# Fitting a nanobody to an L,D-TPase domain

A surface that mixes greasy side chains with acidic loops poses a chemical problem: a binder must cover the hydrophobic groups without leaving buried charges and backbone groups unpaired. Here that surface belongs to an L,D-TPase catalytic domain-containing protein from Betaproteobacteria. All structures and binding effects below are predicted by computer, and none is measured.

Target sequence: MQPAPLGVTRQLLVVVAPSWGSPAGQLQRYERAGKEASWHACSAMVAVSLGRAGLAWGRGLHPLVGSGGPEKREGDGCAPAGIFAITSLFGYAPADSTFARSAKLPYQSATLDLKAIDDPASVHYNRIVDVSAVASPDWVSCEDMLRDDGRYAVGAVVGHNAEPPAAGAGSCIFLHVWERAGVPTAGCTAMALADMTAIAGWLDASAMPLLVQLPKAEYESLCAVWDLPACAA

Starting nanobody: QGQLVESGGGLVQPGGSLRLSCADAGSTFSTSIMAWYRQAPGKERELVARINSKGSTKYADFVKGRFTISRDNAKSTLYLQMNSLKPEDTAMYYCARFEIYEFYIIKYWGQGTRVTVSA

Here is the predicted structure of the unmutated complex.
Amino acid sequence: MQPAPLGVTRQLLVVVAPSWGSPAGQLQRYERAGKEASWHACSAMVAVSLGRAGLAWGRGLHPLVGSGGPEKREGDGCAPAGIFAITSLFGYAPADSTFARSAKLPYQSATLDLKAIDDPASVHYNRIVDVSAVASPDWVSCEDMLRDDGRYAVGAVVGHNAEPPAAGAGSCIFLHVWERAGVPTAGCTAMALADMTAIAGWLDASAMPLLVQLPKAEYESLCAVWDLPACAA
Amino acid sequence: QGQLVESGGGLVQPGGSLRLSCADAGSTFSTSIMAWYRQAPGKERELVARINSKGSTKYADFVKGRFTISRDNAKSTLYLQMNSLKPEDTAMYYCARFEIYEFYIIKYWGQGTRVTVSA
Repeated sequence: MQPAPLGVTRQLLVVVAPSWGSPAGQLQRYERAGKEASWHACSAMVAVSLGRAGLAWGRGLHPLVGSGGPEKREGDGCAPAGIFAITSLFGYAPADSTFARSAKLPYQSATLDLKAIDDPASVHYNRIVDVSAVASPDWVSCEDMLRDDGRYAVGAVVGHNAEPPAAGAGSCIFLHVWERAGVPTAGCTAMALADMTAIAGWLDASAMPLLVQLPKAEYESLCAVWDLPACAA
Repeated sequence: QGQLVESGGGLVQPGGSLRLSCADAGSTFSTSIMAWYRQAPGKERELVARINSKGSTKYADFVKGRFTISRDNAKSTLYLQMNSLKPEDTAMYYCARFEIYEFYIIKYWGQGTRVTVSA
């Protein structure tokens, strides 16, 4: 019997792009009462930016797909396609703020010491770390979670290549705020501040939230098999 | 809104040193992230260094150990010690204070102090 890739999740973010090469897509939120209940949309569709080179198959909860599409690599300019856990939040809001205390996923407030490790040679590869708590930093590259712009003011960690991380398969994939509408990312999924803030407040660890991110053709062909919402007829 | 006033710029020969200061009249200096930026004519403003309230720092790659950012919270003053200056360091240098809100960053800028490095 094939594993059920959505499991018992009750919250789903669905991102659909027109094609593998599209740097833009549409996001919609879905809920269900439990595994046996139908999905229902709980938001309007909103625009998102994807990788400048579009989408590529990531390493997530989905079964291996034997047909078509590129596989994601570090630096390929693609956002990951597939099914991924959404495991934690980050942002500029202080840990004692109303936003942080209301969060229903684990939240990390970005400080100057909070880094995302994108060095595949590091034992911390594809992790967000507080460098003040690391005795022997072993990376030569990383990304600051406290930027000098608003792009990481609120965001979520997408579980691409997370367990265990494969060196070179891509790292540090987030949902976050875009530079502006129409600007592609290097591999994250980005959206307007209001949309990202609403998603961050909605995500709930008890609902086991997932992201499904796919090109339209693959969404349609996998919809019944993966038990996705809003299958076309 | 605080006021940021830079000083210490001037003309210096290659290999020389300057110390920039930034006095912050604002009440949030001791809890803010502070930074130095620079802007050469015709170029975009770029980060030189930043320092958080606990003293942790980040430097742009081009600094290569030649500059040191520091702060004195009792005097509400930010410093940039610039050594081994090169002609490419010629720019207007700006002090910035980051005010971080739940969902955005506001940067407040000084008027700048000019550094010229020429033979």

Numbering runs sequentially along each chain, with no antibody scheme. Residues belong to the nanobody unless marked as the target's.

## I51Q + Y101W + F103L

Problem: The starting design has no reliable pose, so its contacts are unknown. What happens when Ile51 in CDR2 becomes glutamine, while Tyr101 and Phe103 in CDR3 become tryptophan and leucine?

Solution: The modelled interface deteriorates. The pose stays uncertain, and no single substitution can be blamed.

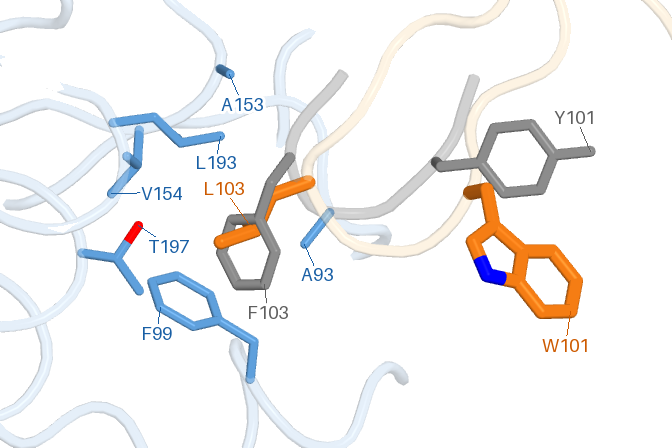
F103L and Y101W are shown with old side chains gray, new ones orange and target residues, including Phe99, Val154 and Leu193, blue. Dashes in these pictures mark polar contacts in a single prediction; the text goes by what most predictions agree on, which may be fewer bonds.

## Y104I

Problem: Tyr104 in CDR3 has no established partner. How does a smaller, nonaromatic isoleucine fare?

Solution: It is predicted to be deleterious. There are no dependable contacts to explain why.

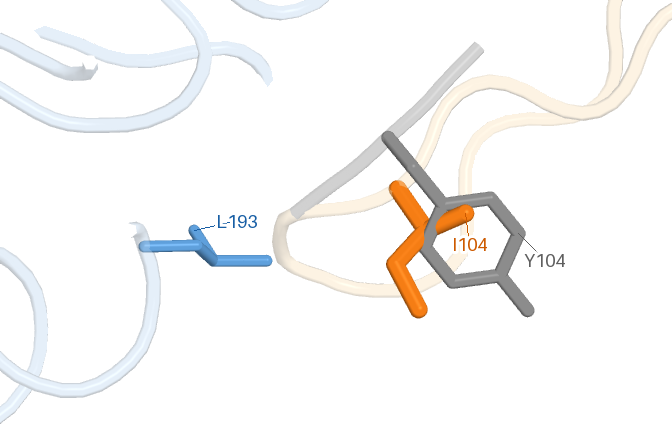
Y104I is shown with target Leu193.

## R50I + S56Y + F103Y

Problem: In CDR2, Arg50 becomes isoleucine and Ser56 tyrosine, while Phe103 gains a hydroxyl. None has known contacts. What follows?

Solution: The combination is computed to be unfavorable. Without a settled pose, the effects of lost charge and added bulk remain unclear.

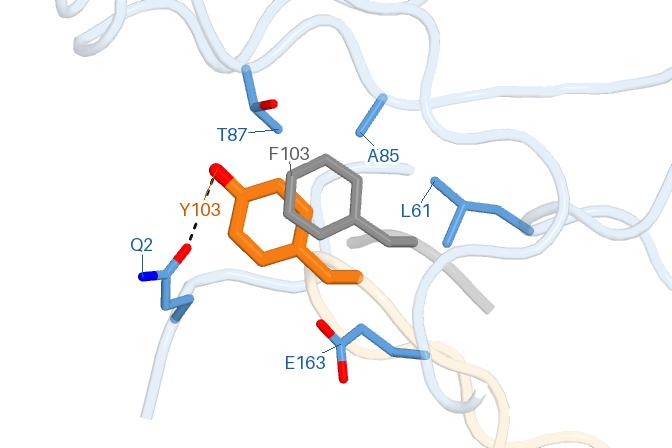
F103Y is shown near target Leu61, Ala85 and Glu163, with the old binder laid onto the new pose.

## R50Y

Problem: What if Arg50 alone, its partners unknown, trades its positive charge for a tyrosine ring?

Solution: The modelled interface deteriorates. This suggests that arginine contributes something, though the pose is too uncertain to say what.

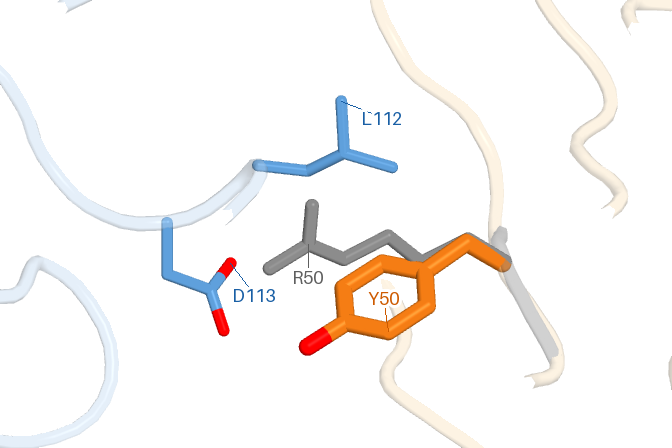
R50Y is shown near target Leu112 and Asp113, with the old binder laid onto the new pose.

## Y101R

Problem: Tyr101 also lacks assigned contacts. What does a positively charged arginine do here?

Solution: The substitution is predicted to be deleterious. The nanobody still cannot be placed reliably, leaving the cause open.

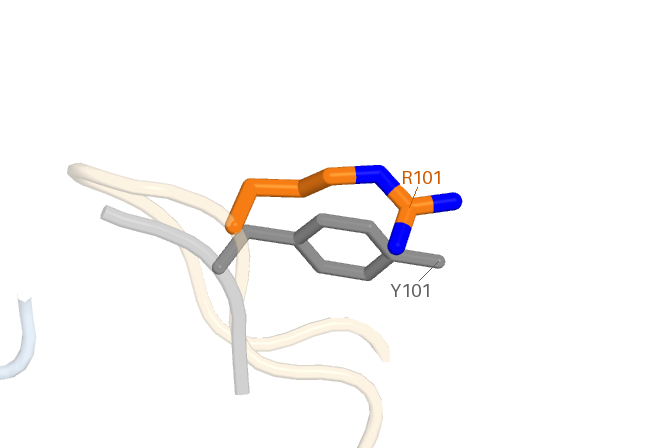
Y101R is shown with no target residue close enough to draw.

## S56E + T57V + Y101F

Problem: Ser56 becomes glutamate, its CDR2 neighbor Thr57 becomes valine, and Tyr101 loses its hydroxyl. Their original contacts are undefined. How does this candidate compare?

Solution: It is computed to be unfavorable, with no trustworthy pose to interpret. The starting nanobody remains the best design so far.

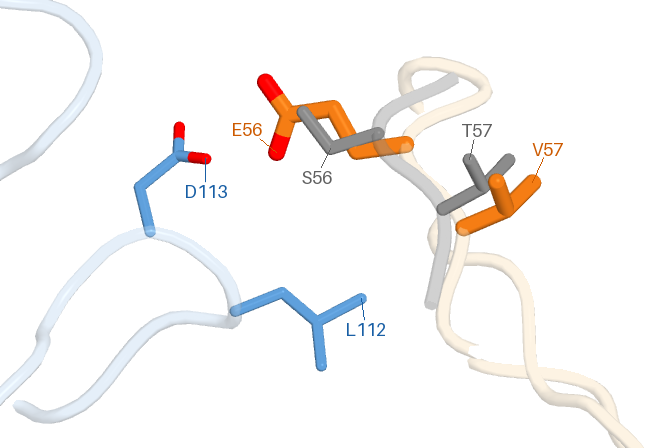
S56E and T57V are shown with target Leu112 and Asp113.

## K58N

Problem: Lys58 in CDR2 has no established partner. What comes of a shorter, uncharged asparagine?

Solution: The modelled interface improves greatly, and K58N is carried forward. A well-defined pose appears, in which Asn58 rests against target Leu112 and hydrogen-bonds to its backbone. A compact amide probably suits this loop better than a long, charged lysine.

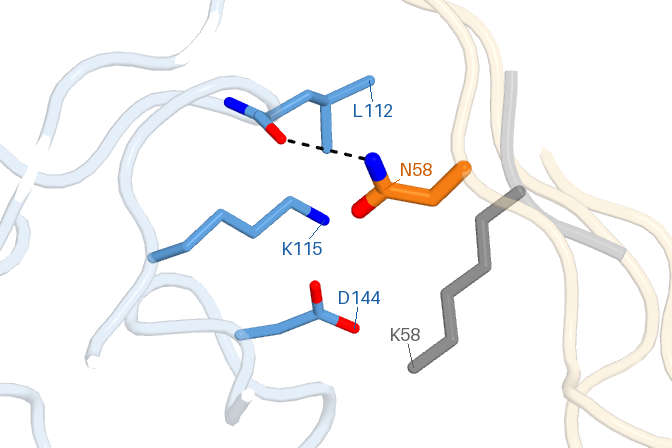
K58N is shown with target Leu112, Lys115 and Asp144.

## I105V

Problem: In the best design so far, Ile105 of CDR3 lies against target Tyr92. What is the effect of valine, one carbon smaller?

Solution: Valine is predicted to be deleterious. It keeps target Tyr92 and adds target Asp149, but Glu102 loses its backbone hydrogen bond to target Ala93, and Phe103 leaves target Val154. Isoleucine may help hold CDR3 in position.

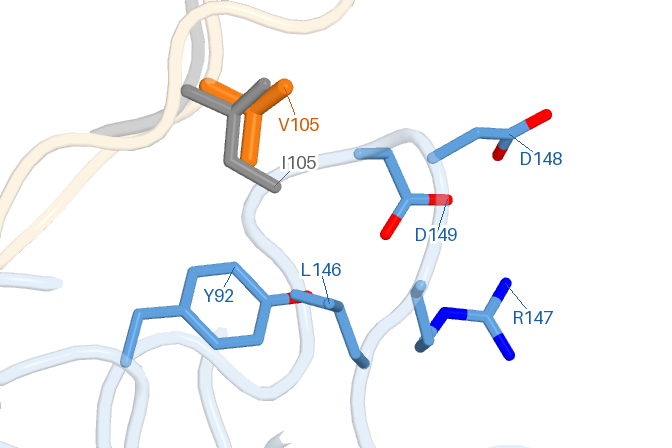
I105V is shown with target Tyr92, Leu146, Asp148 and Asp149.

## R50Q

Problem: Arg50 touches target Leu112, forms a salt bridge with target Asp144 and hydrogen-bonds to the backbone of target Leu146 and Arg147. What happens with glutamine?

Solution: The modelled interface deteriorates sharply, and the defined pose is lost. Glutamine can donate hydrogen bonds but, like the isoleucine and tyrosine tried earlier, lacks the combination of charge and reach that this acidic loop appears to need.

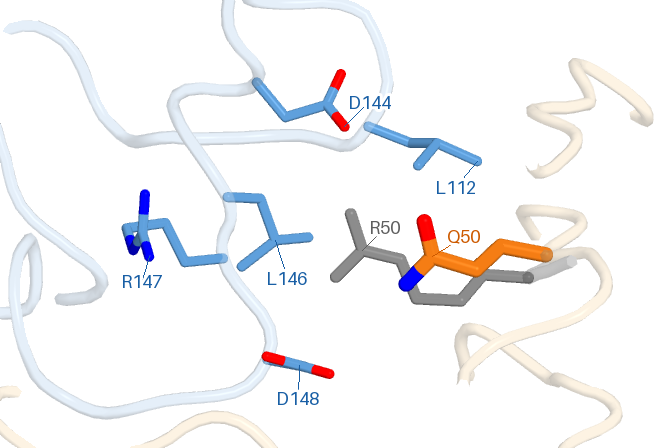
R50Q is shown with target Leu112, Asp144, Leu146 and Arg147.

## N52S + Y101V + Y104F

Problem: Asn52 in CDR2 contacts target Leu112, Tyr101 grazes target Tyr92, and Tyr104 has no lasting contact. How do serine, valine and phenylalanine, respectively, fare?

Solution: Together they are predicted to be beneficial, and all three are kept. Ser52 stays against target Leu112, Val101 has no steady partner, and Phe104 meets target Leu193. Phe103 gains target Ala93 and Ala153, and Ile105 gains target Asp148. Meanwhile, Ile100 loses its packing with target Leu146, as does Glu102 with target Ala93. Removing the hydroxyl at 104 may suit the hydrophobic patch, but no candidate isolates that effect.

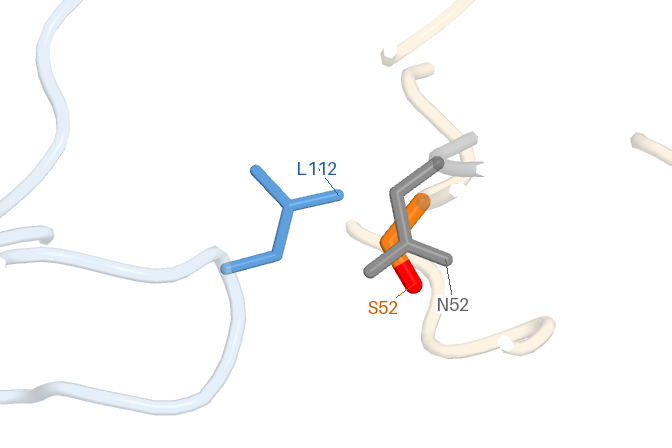
N52S is shown with target Leu112.

## T28L

Problem: Thr28 in CDR1 makes no persistent contact with the target. Does a greasier leucine matter?

Solution: The substitution is predicted to be neutral and is not kept. Leu28 finds no partner either, presumably because it lies outside the interface.

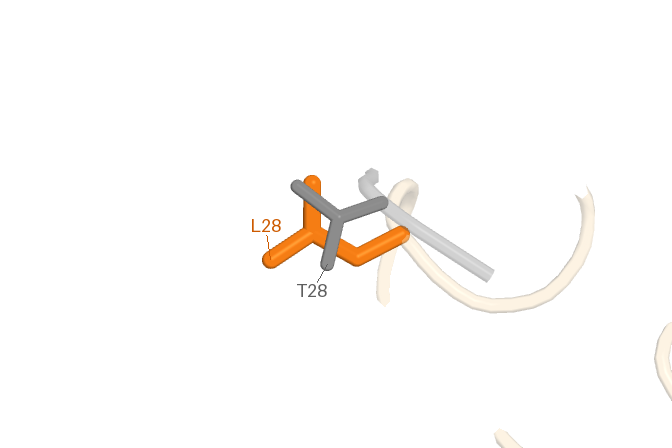
T28L is shown with no target residue close enough to draw.

## F103V

Problem: Phe103 nestles among target Ala93, Phe99, Ala153, Val154 and Thr197. What follows when valine replaces the ring?

Solution: The modelled interface is essentially unchanged in quality, and Phe103 stays. Val103 retains target Ala153 and Val154, loses the others and picks up target Leu193. That new hydrophobic contact may offset the losses.

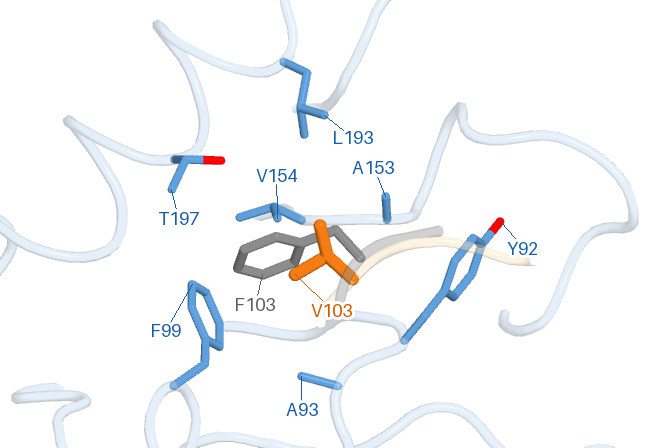
F103V is shown with target Phe99, Ala153, Val154 and Leu193.

## I51L + S56L + I105L

Problem: Ile51 brushes target Leu112, Ser56 hydrogen-bonds to target Asp113, and Ile105 touches target Tyr92 and Asp148. What if all three become leucine?

Solution: This candidate is computed to be unfavorable. Positions 51 and 105 keep their partners, while Leu56 lies against target Leu112 and Asp113 without the hydrogen bond. Lys107 also parts from target Asp148. Covering a carboxylate with hydrocarbon is a plausible cost, though the substitutions cannot be separated.

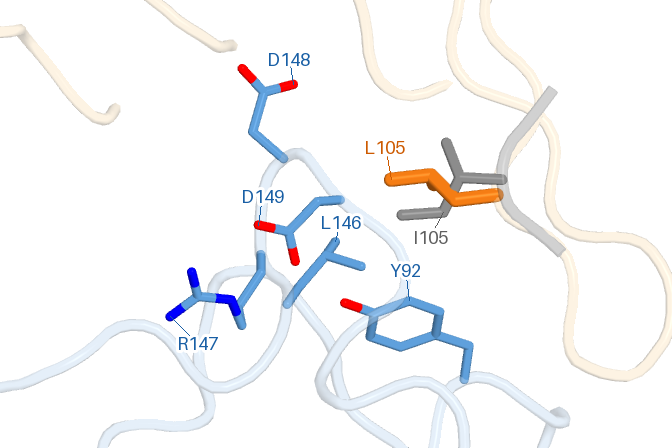
I105L is shown with target Tyr92, Leu146 and Asp148.

## I33M + I51M + S56D

Problem: Ile33 in CDR1 contacts target Leu112, which Ile51 only skims. Both become methionine, and Ser56, the partner of target Asp113, becomes aspartate. What is the result?

Solution: The set is predicted to be strongly deleterious, and no reliable pose remains. Repulsion between Asp56 and target Asp113 is one possible cause, but the flexible methionines could also contribute.

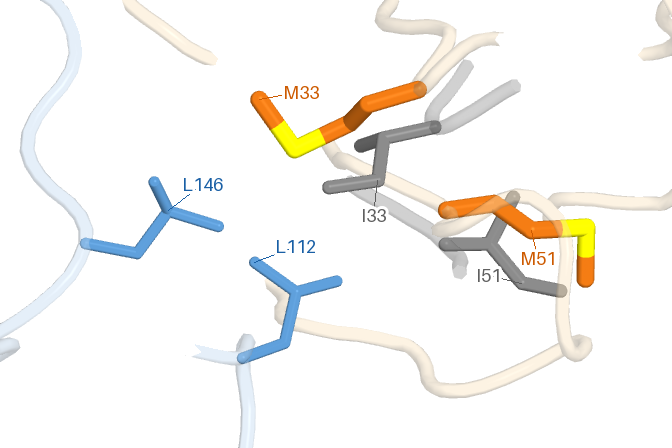
I33M and I51M are shown with target Leu112 and Leu146.

## F98L

Problem: Phe98 in CDR3 presses against target Asp148. How does the smaller leucine compare?

Solution: The modelled interface improves, and F98L is kept. Leu98 itself makes no steady contact, but framework Tyr37 and Leu47 now reach target Asp148, and Lys107 exchanges packing against it for a salt bridge. Ile105 loses that aspartate, and Ile33 loses target Leu112. Removing the ring probably lets the carboxylate reach more suitable polar partners.

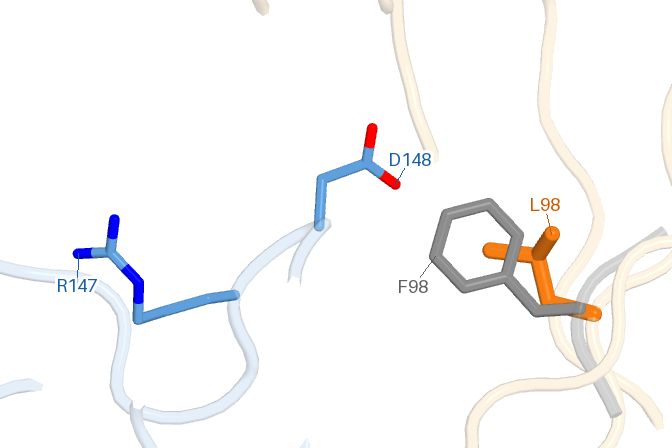
F98L is shown with target Arg147 and Asp148.

## What this target wants

The best design overall carries N52S + K58N + F98L + Y101V + Y104F. Its interface is confidently modelled and computed to be far more favorable than that of the start.

Final nanobody: QGQLVESGGGLVQPGGSLRLSCADAGSTFSTSIMAWYRQAPGKERELVARISSKGSTNYADFVKGRFTISRDNAKSTLYLQMNSLKPEDTAMYYCARLEIVEFFIIKYWGQGTRVTVSA

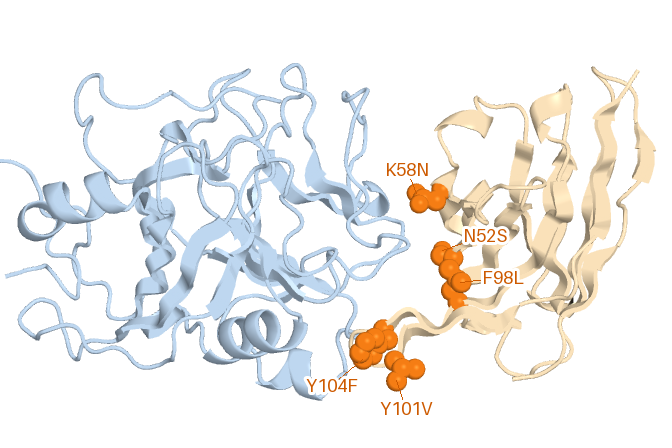
The final complex is shown with the target pale blue, the binder pale orange and side chains that differ from the start as orange spheres.

Along the target's acidic loops, the predictions favor well-placed polar partners. Arg50 hydrogen-bonds to the backbone of target Leu146 and Arg147, and the small Ser56 to target Asp113. Asn58 bonds to target Asp144 in the final model and joins Arg50 and Ser52 around target Leu112. Target Asp148 takes a hydrogen bond from Tyr37 and a salt bridge from Lys107, with leucine preferred over phenylalanine at nearby position 98.

On the hydrophobic side, the predictions favor nonpolar CDR3 side chains. In the final model Ile100 and Ile105 cover target Tyr92 and Leu146, Phe104 meets target Leu193, and the backbone of Glu102 pairs with target Ala93. Position 103 accepts phenylalanine or valine against target Ala153 and Val154.

The predictions argue against replacing Arg50, restoring lysine at 58 or shortening Ile105. Bulky or acidic residues at 56 also look risky, although they appear only alongside other substitutions.